# Antibody Fv replacements against an Actinomycetota transcriptional regulator

The target is a transcriptional regulator from Actinomycetota, possibly a single domain of it.

Target sequence: MFDTDQYWVQAAPFRALVARFLDLTGLPWPLIARHAGVPPAVVHRLLYGRDGRAPGRIPSDCARRLLAVDETQLVRLARDRYR

Starting Fv, numbered sequentially along each chain: VH: EVQLQQSGAELVRPGASVKLSCTASGFTFTKAYMHWVKQRPEQGLEWIGRINPKNGIARYAPKFQDKATITADTSSNTAYLQLSSLTSEDTAVYYCTRIEVSTGTEFDYWGQGTTLTVSS VL: DIQMTQTTSSLSASLGDRVTISCRASQDVEKLVNWYQQKPDGTVKLLIYYASALHSGVPSRFSGSGSGTDYSLTISNLEQEDIATYFCQQGVSFPPTFGGGTKVEIK

The predicted pose of the binder on its target:
């Protein structure tokens, strides 16, 4: 039984979502994590894994924050950074 | 397994142009940004620019905007750096390197470097 | 442009020594600092990314640390194959910029 205050969801869709943000913007992943309000360690594990193994799950709070990212705002951030 | 194989050394005269190549293997070429870096003994490493092979869009550091042209050919997995109006300041070793789209942060594999000598 | 400064251009150390190489940024680079090794033959390899994360396949004697403007690379037990020039690089701001390098030699 998962903790009702924080539970874990499948990581694969969120790995794909972060990969889409990276592909769309060309931003470095730590800036994606900061914009989404997700701890860098969580995004690091999604992208690089731990000991070569991708995580199966991530915290539900992090998943919600990633889903809340507005791609239009993220593209604007990328454009302004590379000006 | 990832390899970036660069073209051989070049000896050219001032005022000429040169086109250096970097052929990638061991990864999906369109899933990485291809970058070029210049190294002179006393100047260290300078970032020149990058290209996204998927869409052909290149970006440059301001000081190289009028010197360098970066292109890519996805059919041959090759990135190119063209340098125009060569001067002695262009004598350097040129590296190609990549940043995976999936991370966007680090130059994780480098070519062996190409030495360009501009001599009158 | 963000300036990355490695004030030590060259150092000599003995095999087995602990070696620390410093890098200072002209402004906060938010841990977006990478470290590279360039061997005498020109071969360049990534060692450390995001200030302290070890790149796959890099020996554990390499470590990185720092925050804000101050960063360092440490080799805990210097080996013959570690003779190289080490560069820091910031990725927080466009364009990416590199430190001037620190050459490590065995005395």
């Amino acid at each position: 039984m998962f903790d009702t205050d924080q539970y874990w969801v499948q990581a694969a869709p969120f790995r794909a979502l972060v990969a889409r943000f990276l592909d769309l913007t060309g931003l470095p992943w730590p800036l994606i994590a900061r914009h989404a309000g997700v701890p860098p360690a969580v995004v690091h594990r999604l992208l690089y894994g731990r000991d070569g193994r991708a995580p199966g799950r991530i915290p539900s709070d992090c998943a919600r924050r990633l889903l809340a990212v507005d791609e239009t705002q993220l593209v604007r951030l990328a454009r302004d950074r590379y000006r | 397994e990832v390899q970036l194989q660069q073209s051989g050394a070049e000896l050219v005269r001032p005022g000429a142009s040169v086109k250096l190549s970097c052929t990638a293997s061991g990864f999906t070429f369109t899933k990485a940004y291809m970058h070029w870096v210049k190294q002179r003994p006393e100047q260290g490493l300078e970032w020149i620019g990058r290209i996204n092979p998927k869409n052909g869009i290149a970006r440059y550091a301001p000081k190289f905007q009028d010197k360098a042209t970066i292109t890519a050919d996805t059919s041959s997995n090759t990135a190119y750096l063209q340098l125009s109006s060569l001067t002695s300041e262009d004598t350097a070793v040129y590296y190609c390197t990549r940043i995976e789209v999936s991370t966007g942060t680090e130059f994780d594999y480098w070519g062996q470097g190409t030495t360009l000598t501009v001599s009158s | 442009d963000i300036q990355m400064t490695q004030t030590t251009s060259s150092l000599s150390a003995s095999l087995g020594d602990r070696v620390t190489i410093s890098c200072r940024a002209s402004q906060d680079v938010e841990k977006l600092v990478n470290w590279y090794q360039q061997k005498p033959d020109g071969t360049v390899k990534l060692l450390i990314y995001y200030a302290s994360a070890l790149h796959s396949g890099v020996p554990s004697r390499f470590s990185g640390s720092g925050s804000g403007t101050d960063y360092s690379l440490t080799i805990s037990n210097l080996e013959q194959e570690d003779i190289a020039t080490y560069f820091c690089q910031q990725g927080v701001s466009f364009p990416p910029t590199f430190g001037g390098g620190t050459k490590v030699e065995i005395k």

The structures and effects on binding described here are a model's predictions, presumably reasonable but not measured.

## Step 1: VH S102R/VL Y50Q

Q: What happens when VH Ser102 becomes arginine and VL Tyr50 becomes glutamine?

A: The variant is a much poorer predicted binder than the starting design, which remains the incumbent. VL Tyr50 rests against target Trp29, Pro30 and Pro40, while VH Ser102 grazes target Leu22 and Leu47. The variant cannot be placed reliably on the target. Losing the ring or putting a long, charged side chain near the leucines could be responsible.

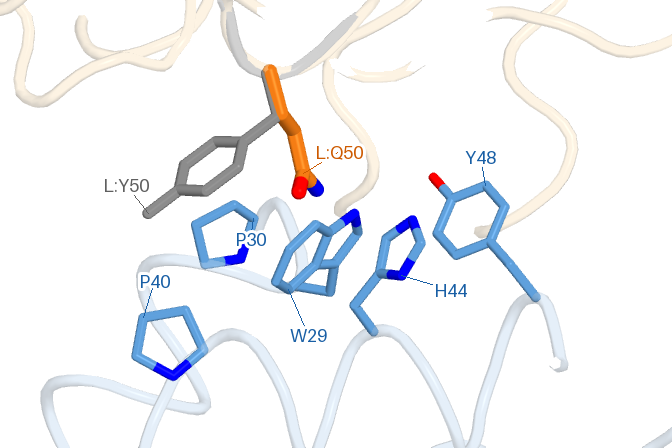
VL Y50Q laid onto the earlier pose, with the old side chain gray, the new one orange, and target Trp29, Pro30, Pro40, His44 and Tyr48 blue. The close-ups each come from a single predicted structure, whose polar contacts are dashed; the description keeps to bonds found in a majority of the models.

## Step 2: VL P96F

Q: How does phenylalanine fare in place of VL Pro96, in CDR-L3?

A: It gives a better predicted binder, which becomes the incumbent. Neither residue touches the target consistently, but VL Glu30 gains a salt bridge to target Arg81. The benefit may therefore be indirect, perhaps through a change in how the loop sits.

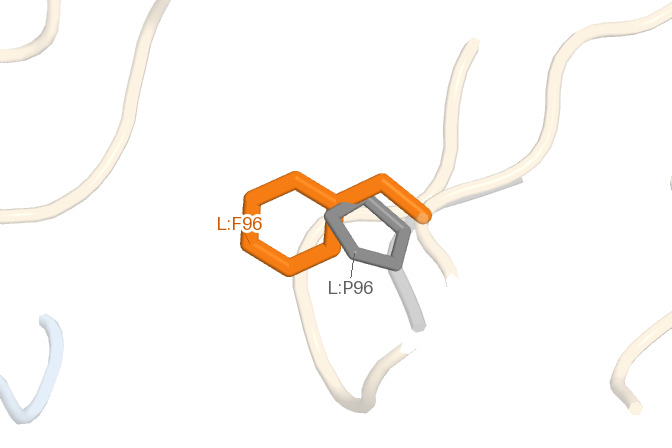
VL P96F, with no target residue near enough to draw.

## Step 3: VL E30L

Q: What does leucine do in place of VL Glu30, in CDR-L1?

A: The result is a far poorer predicted binder, and the incumbent stays. Leucine lies against target Arg34 but cannot form glutamate's salt bridges to Arg34 and Arg81, which probably explains the drop. VH Arg59 also loses its packing against target Tyr82.

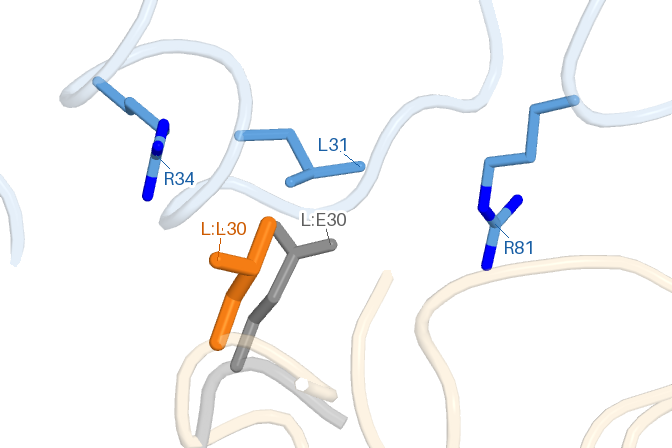
VL E30L beside target Leu31, Arg34 and Arg81.

## Step 4: VL Y49N

Q: What follows from changing the framework residue VL Tyr49 to asparagine?

A: This is a much poorer predicted binder and is set aside. Tyrosine hydrogen-bonds to target His44 and nestles against both His44 and Tyr48. Asparagine keeps only the Tyr48 contact, apparently lacking the reach to do more. Even a framework residue can be part of the binding surface.

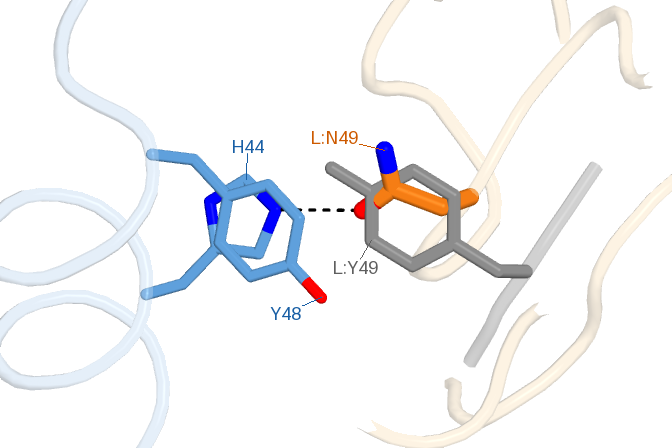
VL Y49N with target His44 and Tyr48.

## Step 5: VH S102D

Q: How does aspartate compare with VH Ser102, in CDR-H3?

A: It makes a poorer predicted binder, so serine stays. Both residues brush target Leu22 and Leu47, and aspartate also grazes Ala19. A plausible cost is holding a charge beside nonpolar side chains that cannot compensate for displaced water.

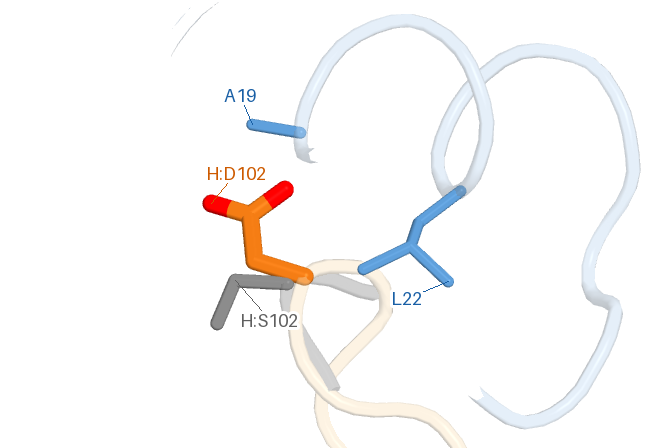
VH S102D near target Ala19 and Leu22.

## Step 6: VH R59Y

Q: What comes of replacing VH Arg59, in CDR-H2, with tyrosine?

A: A far poorer predicted binder results, and arginine is kept. Arginine lies along target Tyr82 and hydrogen-bonds to its backbone, whereas the stiffer tyrosine finds no lasting contact. VH Thr105 also loses its hydrogen bond to target Tyr48, suggesting that the disturbance spreads.

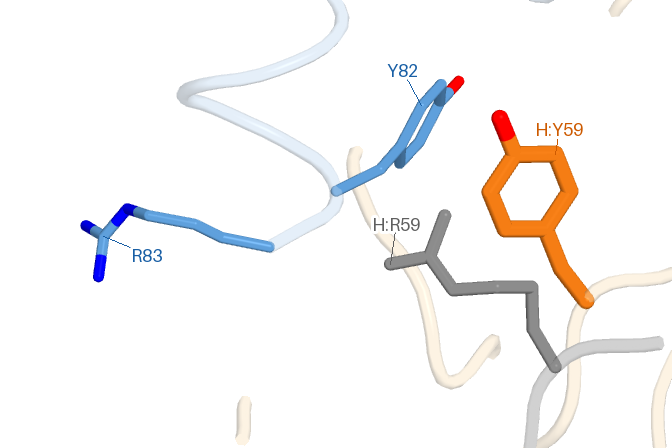
VH R59Y with target Tyr82 and Arg83.

## Step 7: VL E30D/Y50F

Q: What happens when VL Glu30 becomes aspartate and VL Tyr50 becomes phenylalanine?

A: The pair yields a much poorer predicted binder and is dropped. No dependable pose emerges. The shorter acid may struggle to bridge target Arg34 and Arg81, or the ring beside target Trp29, Pro30 and Pro40 may need its hydroxyl. Both replacements are conservative, and their effects cannot be separated.

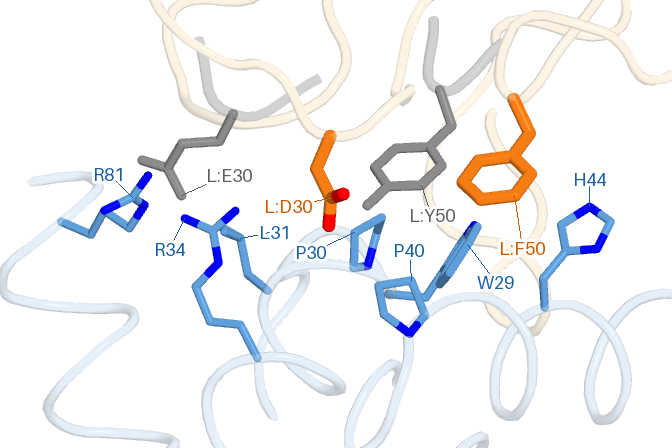
VL E30D/Y50F among target Trp29, Pro30, Leu31, Arg34, Pro40, His44 and Arg81.

## Step 8: VH K54H/T103Y

Q: How does the design respond to histidine for VH Lys54 and tyrosine for VH Thr103?

A: It becomes a far poorer predicted binder, so the incumbent stands. VH Lys54 forms a salt bridge with target Asp23. VH Thr103 touches target Tyr48 and shares a backbone-to-backbone hydrogen bond with Trp29. The variant's placement is uncertain, but histidine's usual lack of charge and tyrosine's bulk are both possible causes.

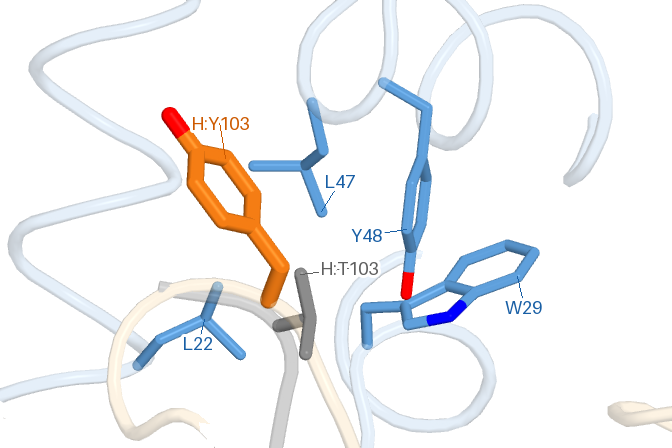
VH T103Y with target Leu22, Trp29, Leu47 and Tyr48.

## Step 9: VH G104W

Q: What is the effect of tryptophan in place of VH Gly104, in CDR-H3?

A: The variant is a much poorer predicted binder and is discarded. Glycine skims target Leu27 and Pro28, and with tryptophan no convincing complex is found. There may be no room for the large side chain, or the loop may need glycine's backbone freedom.

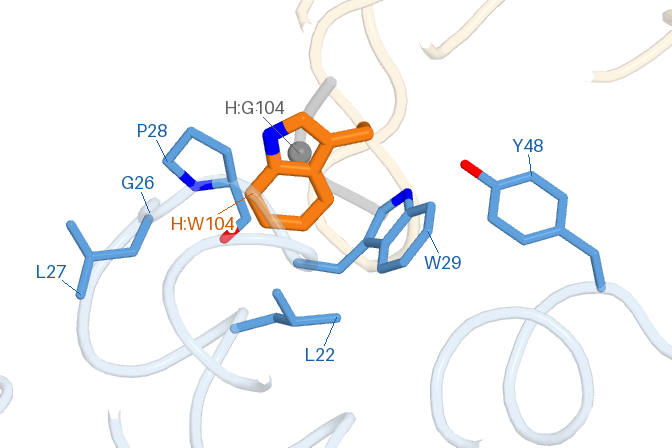
VH G104W among target Leu22, Gly26, Leu27, Pro28, Trp29 and Tyr48.

## Step 10: VL G91Y/F94L

Q: In CDR-L3, what happens when VL Gly91 becomes tyrosine and VL Phe94 becomes leucine?

A: This is a better predicted binder, and both replacements join VL P96F in the incumbent. Where glycine only grazes target Pro28, VL Tyr91 packs against it and hydrogen-bonds through its backbone to target Tyr82. VL Leu94 preserves phenylalanine's packing on Tyr82 and adds a backbone-to-backbone hydrogen bond with target Arg81.

VL Phe96 now packs against target Tyr82 too, while VH Arg59 ceases to. The loop seems to fit more closely, though neither replacement can be credited alone.

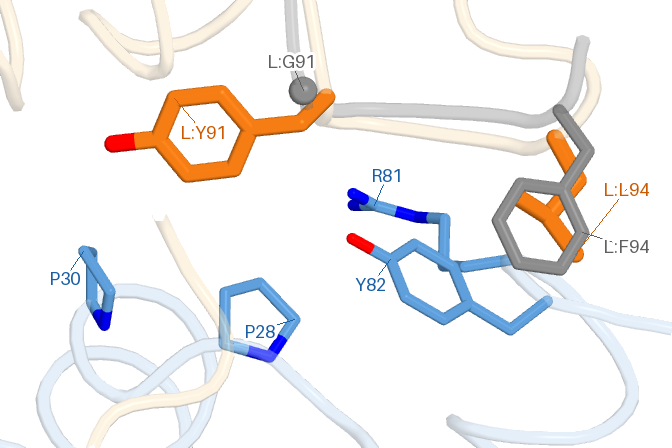
VL G91Y/F94L with target Pro28, Pro30, Arg81 and Tyr82.

## Step 11: VL L32G

Q: How does glycine fare in place of VL Leu32, in CDR-L1?

A: It leaves a far poorer predicted binder, and leucine is retained. The packing against target Pro28, Pro30 and Leu31 disappears and the pose shifts, suggesting that leucine helps seat the Fv.

VH Thr103 loses its backbone bond with target Trp29, VH Thr105 its contact with target Pro30, and VL Glu30 its salt bridge to target Arg81. New contacts from VL Tyr50 to target His44 and VL Val92 to target Pro30 do not compensate.

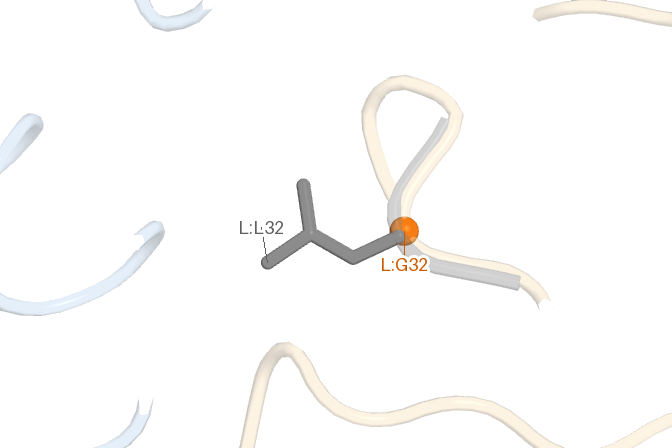
VL L32G, with the old binder laid onto the new pose and no target residue near enough to draw.

## Step 12: VH T105I/VL Y91G

Q: What if VH Thr105 becomes isoleucine while VL Tyr91 returns to glycine?

A: The combination is a much poorer predicted binder and is not kept. Isoleucine preserves threonine's packing on target Trp29, Pro28 and Pro30 but has no hydroxyl to bond with Tyr48. VL Gly91 keeps the backbone bond to target Tyr82 but gives up the packing on Pro28. Either loss could matter.

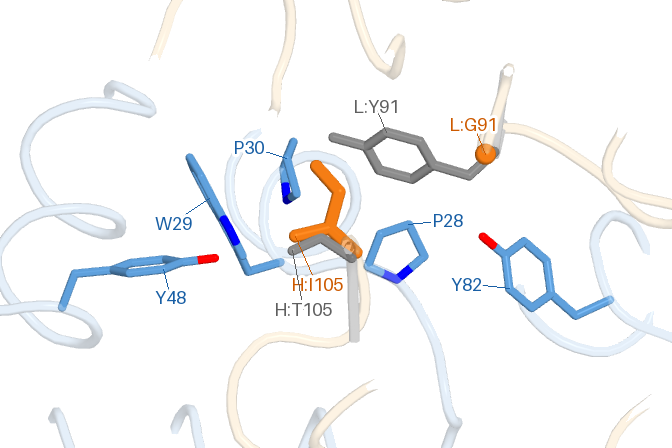
VH T105I/VL Y91G with target Pro28, Trp29, Pro30, Tyr48 and Tyr82.

## Step 13: VL E30K

Q: What does lysine do in place of VL Glu30?

A: It produces a far poorer predicted binder, so glutamate stays. Glutamate pairs with target Arg34 and Arg81, whereas the lysine variant has no trustworthy pose. Repulsion between positive charges is a likely reason, consistent with the cost of removing the acid in step 3.

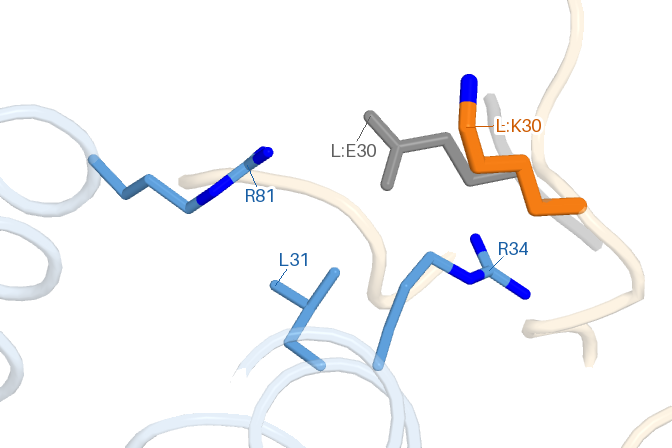
VL E30K beside target Leu31, Arg34 and Arg81.

## Step 14: VH K54N/VL Y50I

Q: How do asparagine for VH Lys54 and isoleucine for VL Tyr50 fare together?

A: They make a much poorer predicted binder, leaving the incumbent unchanged. VH Lys54 only brushes target Asp23 in this incumbent, and asparagine makes no stable contact. VL Ile50 touches target Trp29 but misses Pro30 and Pro40, and VH Glu106 stops packing on target Tyr48. The lost ring is a plausible cause, though it is not tested alone.

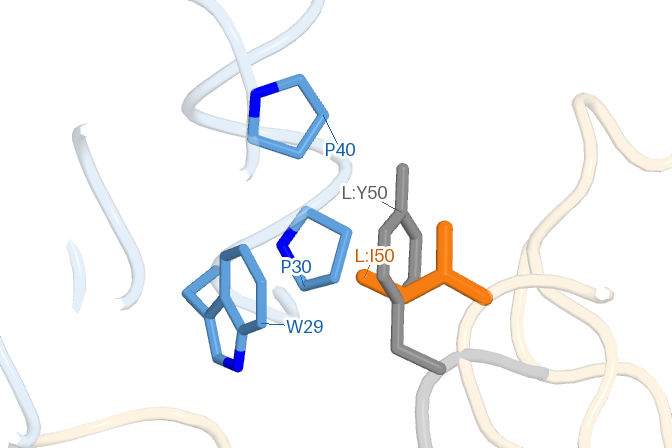
VL Y50I with target Trp29, Pro30 and Pro40.

## Step 15: VH R50G/VL L94I

Q: What happens when VH Arg50, in CDR-H2, becomes glycine and VL Leu94 becomes isoleucine?

A: The outcome is a far poorer predicted binder, and neither replacement is kept. Arginine's faint contacts with target Gly26 and Tyr82 vanish. VL Ile94 still touches target Tyr82 but loses the backbone bond with Arg81. Isoleucine's branching near the backbone may alter the loop, or arginine may have a supporting role.

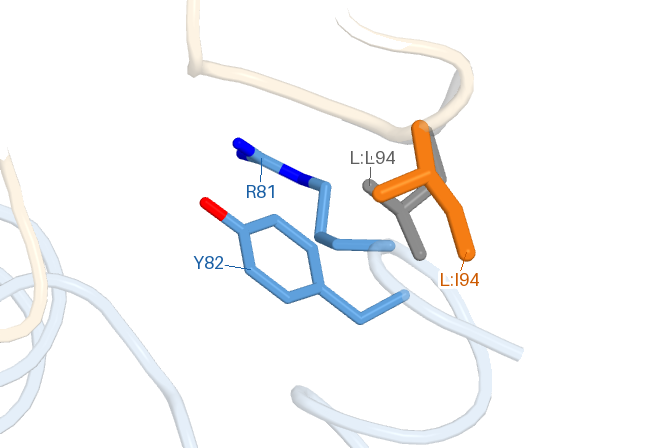
VL L94I beside target Arg81 and Tyr82.

## Step 16: VH R50H/VL F96Y

Q: What about histidine for VH Arg50 with tyrosine for VL Phe96?

A: The variant is a much poorer predicted binder, and the incumbent holds. Histidine loses arginine's light touch on target Gly26 and Tyr82, while either ring at VL position 96 packs against Tyr82. These small contact changes do not explain so large a drop.

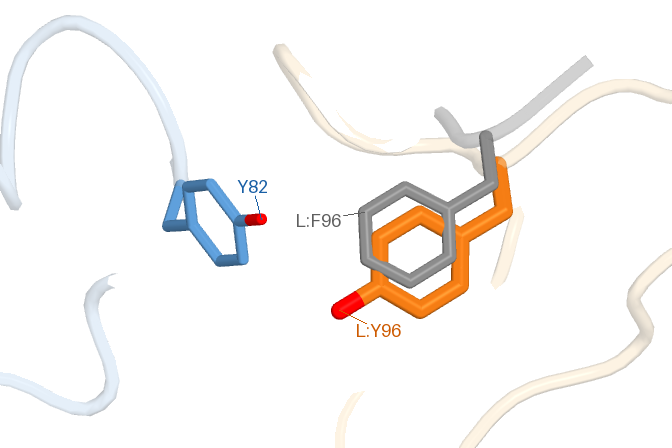
VL F96Y beside target Tyr82.

## Step 17: VL L32Q

Q: How does glutamine compare with VL Leu32?

A: It gives a far poorer predicted binder and is rejected. The variant cannot be positioned with confidence. Leucine covers target Pro28, Pro30 and Leu31, a nonpolar patch that probably suits an amide badly. Together with step 11, this suggests a need for hydrophobic bulk.

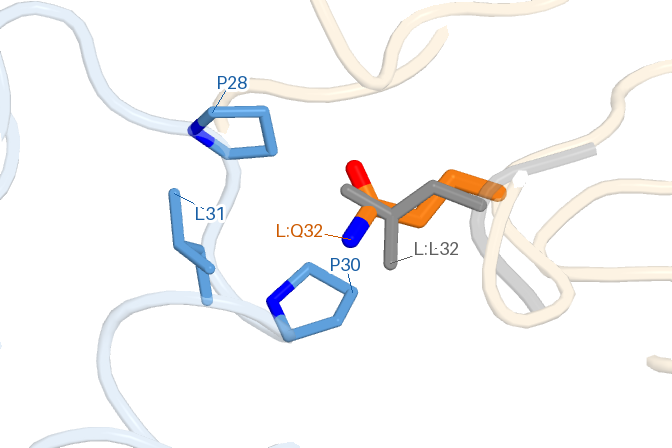
VL L32Q with target Pro28, Pro30 and Leu31.

## Step 18: VH T105S/VL A53N

Q: What follows when VH Thr105 becomes serine and VL Ala53, in CDR-L2, becomes asparagine?

A: The design is a better predicted binder and becomes the incumbent. Serine gives up threonine's packing on target Pro28, Trp29 and Pro30, but keeps the hydrogen bond to Tyr48 and adds one to Trp29. VL Asn53, like alanine, only grazes target His44. The new bond may explain the gain, but neither replacement is tested alone.

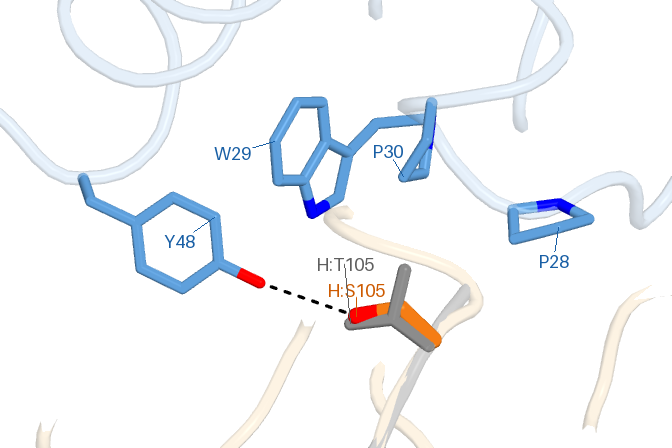
VH T105S with target Pro28, Trp29, Pro30 and Tyr48.

## The resulting design: VH T105S with VL A53N/G91Y/F94L/P96F

This incumbent is the best design overall. It is a far better predicted binder than the start, with a confidently modelled interface.

Final Fv: VH: EVQLQQSGAELVRPGASVKLSCTASGFTFTKAYMHWVKQRPEQGLEWIGRINPKNGIARYAPKFQDKATITADTSSNTAYLQLSSLTSEDTAVYYCTRIEVSTGSEFDYWGQGTTLTVSS VL: DIQMTQTTSSLSASLGDRVTISCRASQDVEKLVNWYQQKPDGTVKLLIYYASNLHSGVPSRFSGSGSGTDYSLTISNLEQEDIATYFCQQYVSLPFTFGGGTKVEIK

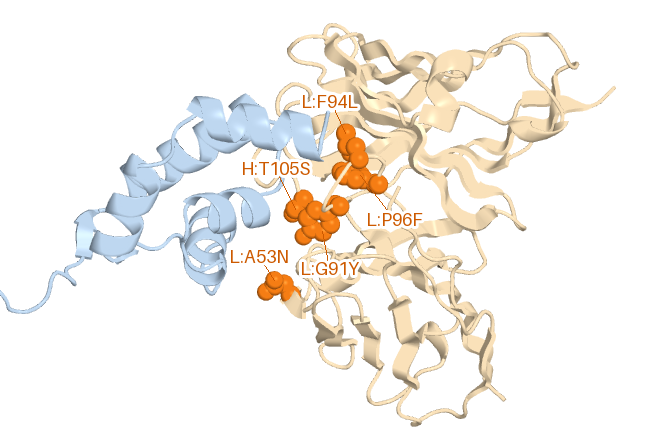
The whole final complex, with the target pale blue, the binder pale orange and side chains that differ from the start as orange spheres.

## What this target wants from a binder

The predictions favor hydrophobic and aromatic cover over target Pro28 to Leu31, supplied by VL Leu32, Tyr50 and Tyr91. They also favor VL Tyr49 against target His44 and Tyr48, and glutamate at VL position 30 to pair with target Arg34 and Arg81. VH Lys54 and Val101 meet target Asp23, though their individual contributions are untested.

In CDR-H3, the favored residues are small: VH Ser102, Gly104, Thr103 with its backbone bond to target Trp29, and Ser105, which joins VH Glu106 in hydrogen-bonding to target Tyr48. At the end of the target chain, the preferred design packs VL Leu94 and Phe96 against target Tyr82, while VH Arg59 reaches the backbone of target Arg83.

The predictions disfavor removing or reversing the charge of VL Glu30, making VL Leu32 tiny or polar, shortening VL Tyr49, and putting an acid at VH position 102, bulk at VH position 104 or tyrosine at VH position 59. Replacing VL Tyr50 or VH Arg50 also looks risky, although that evidence comes only from paired replacements.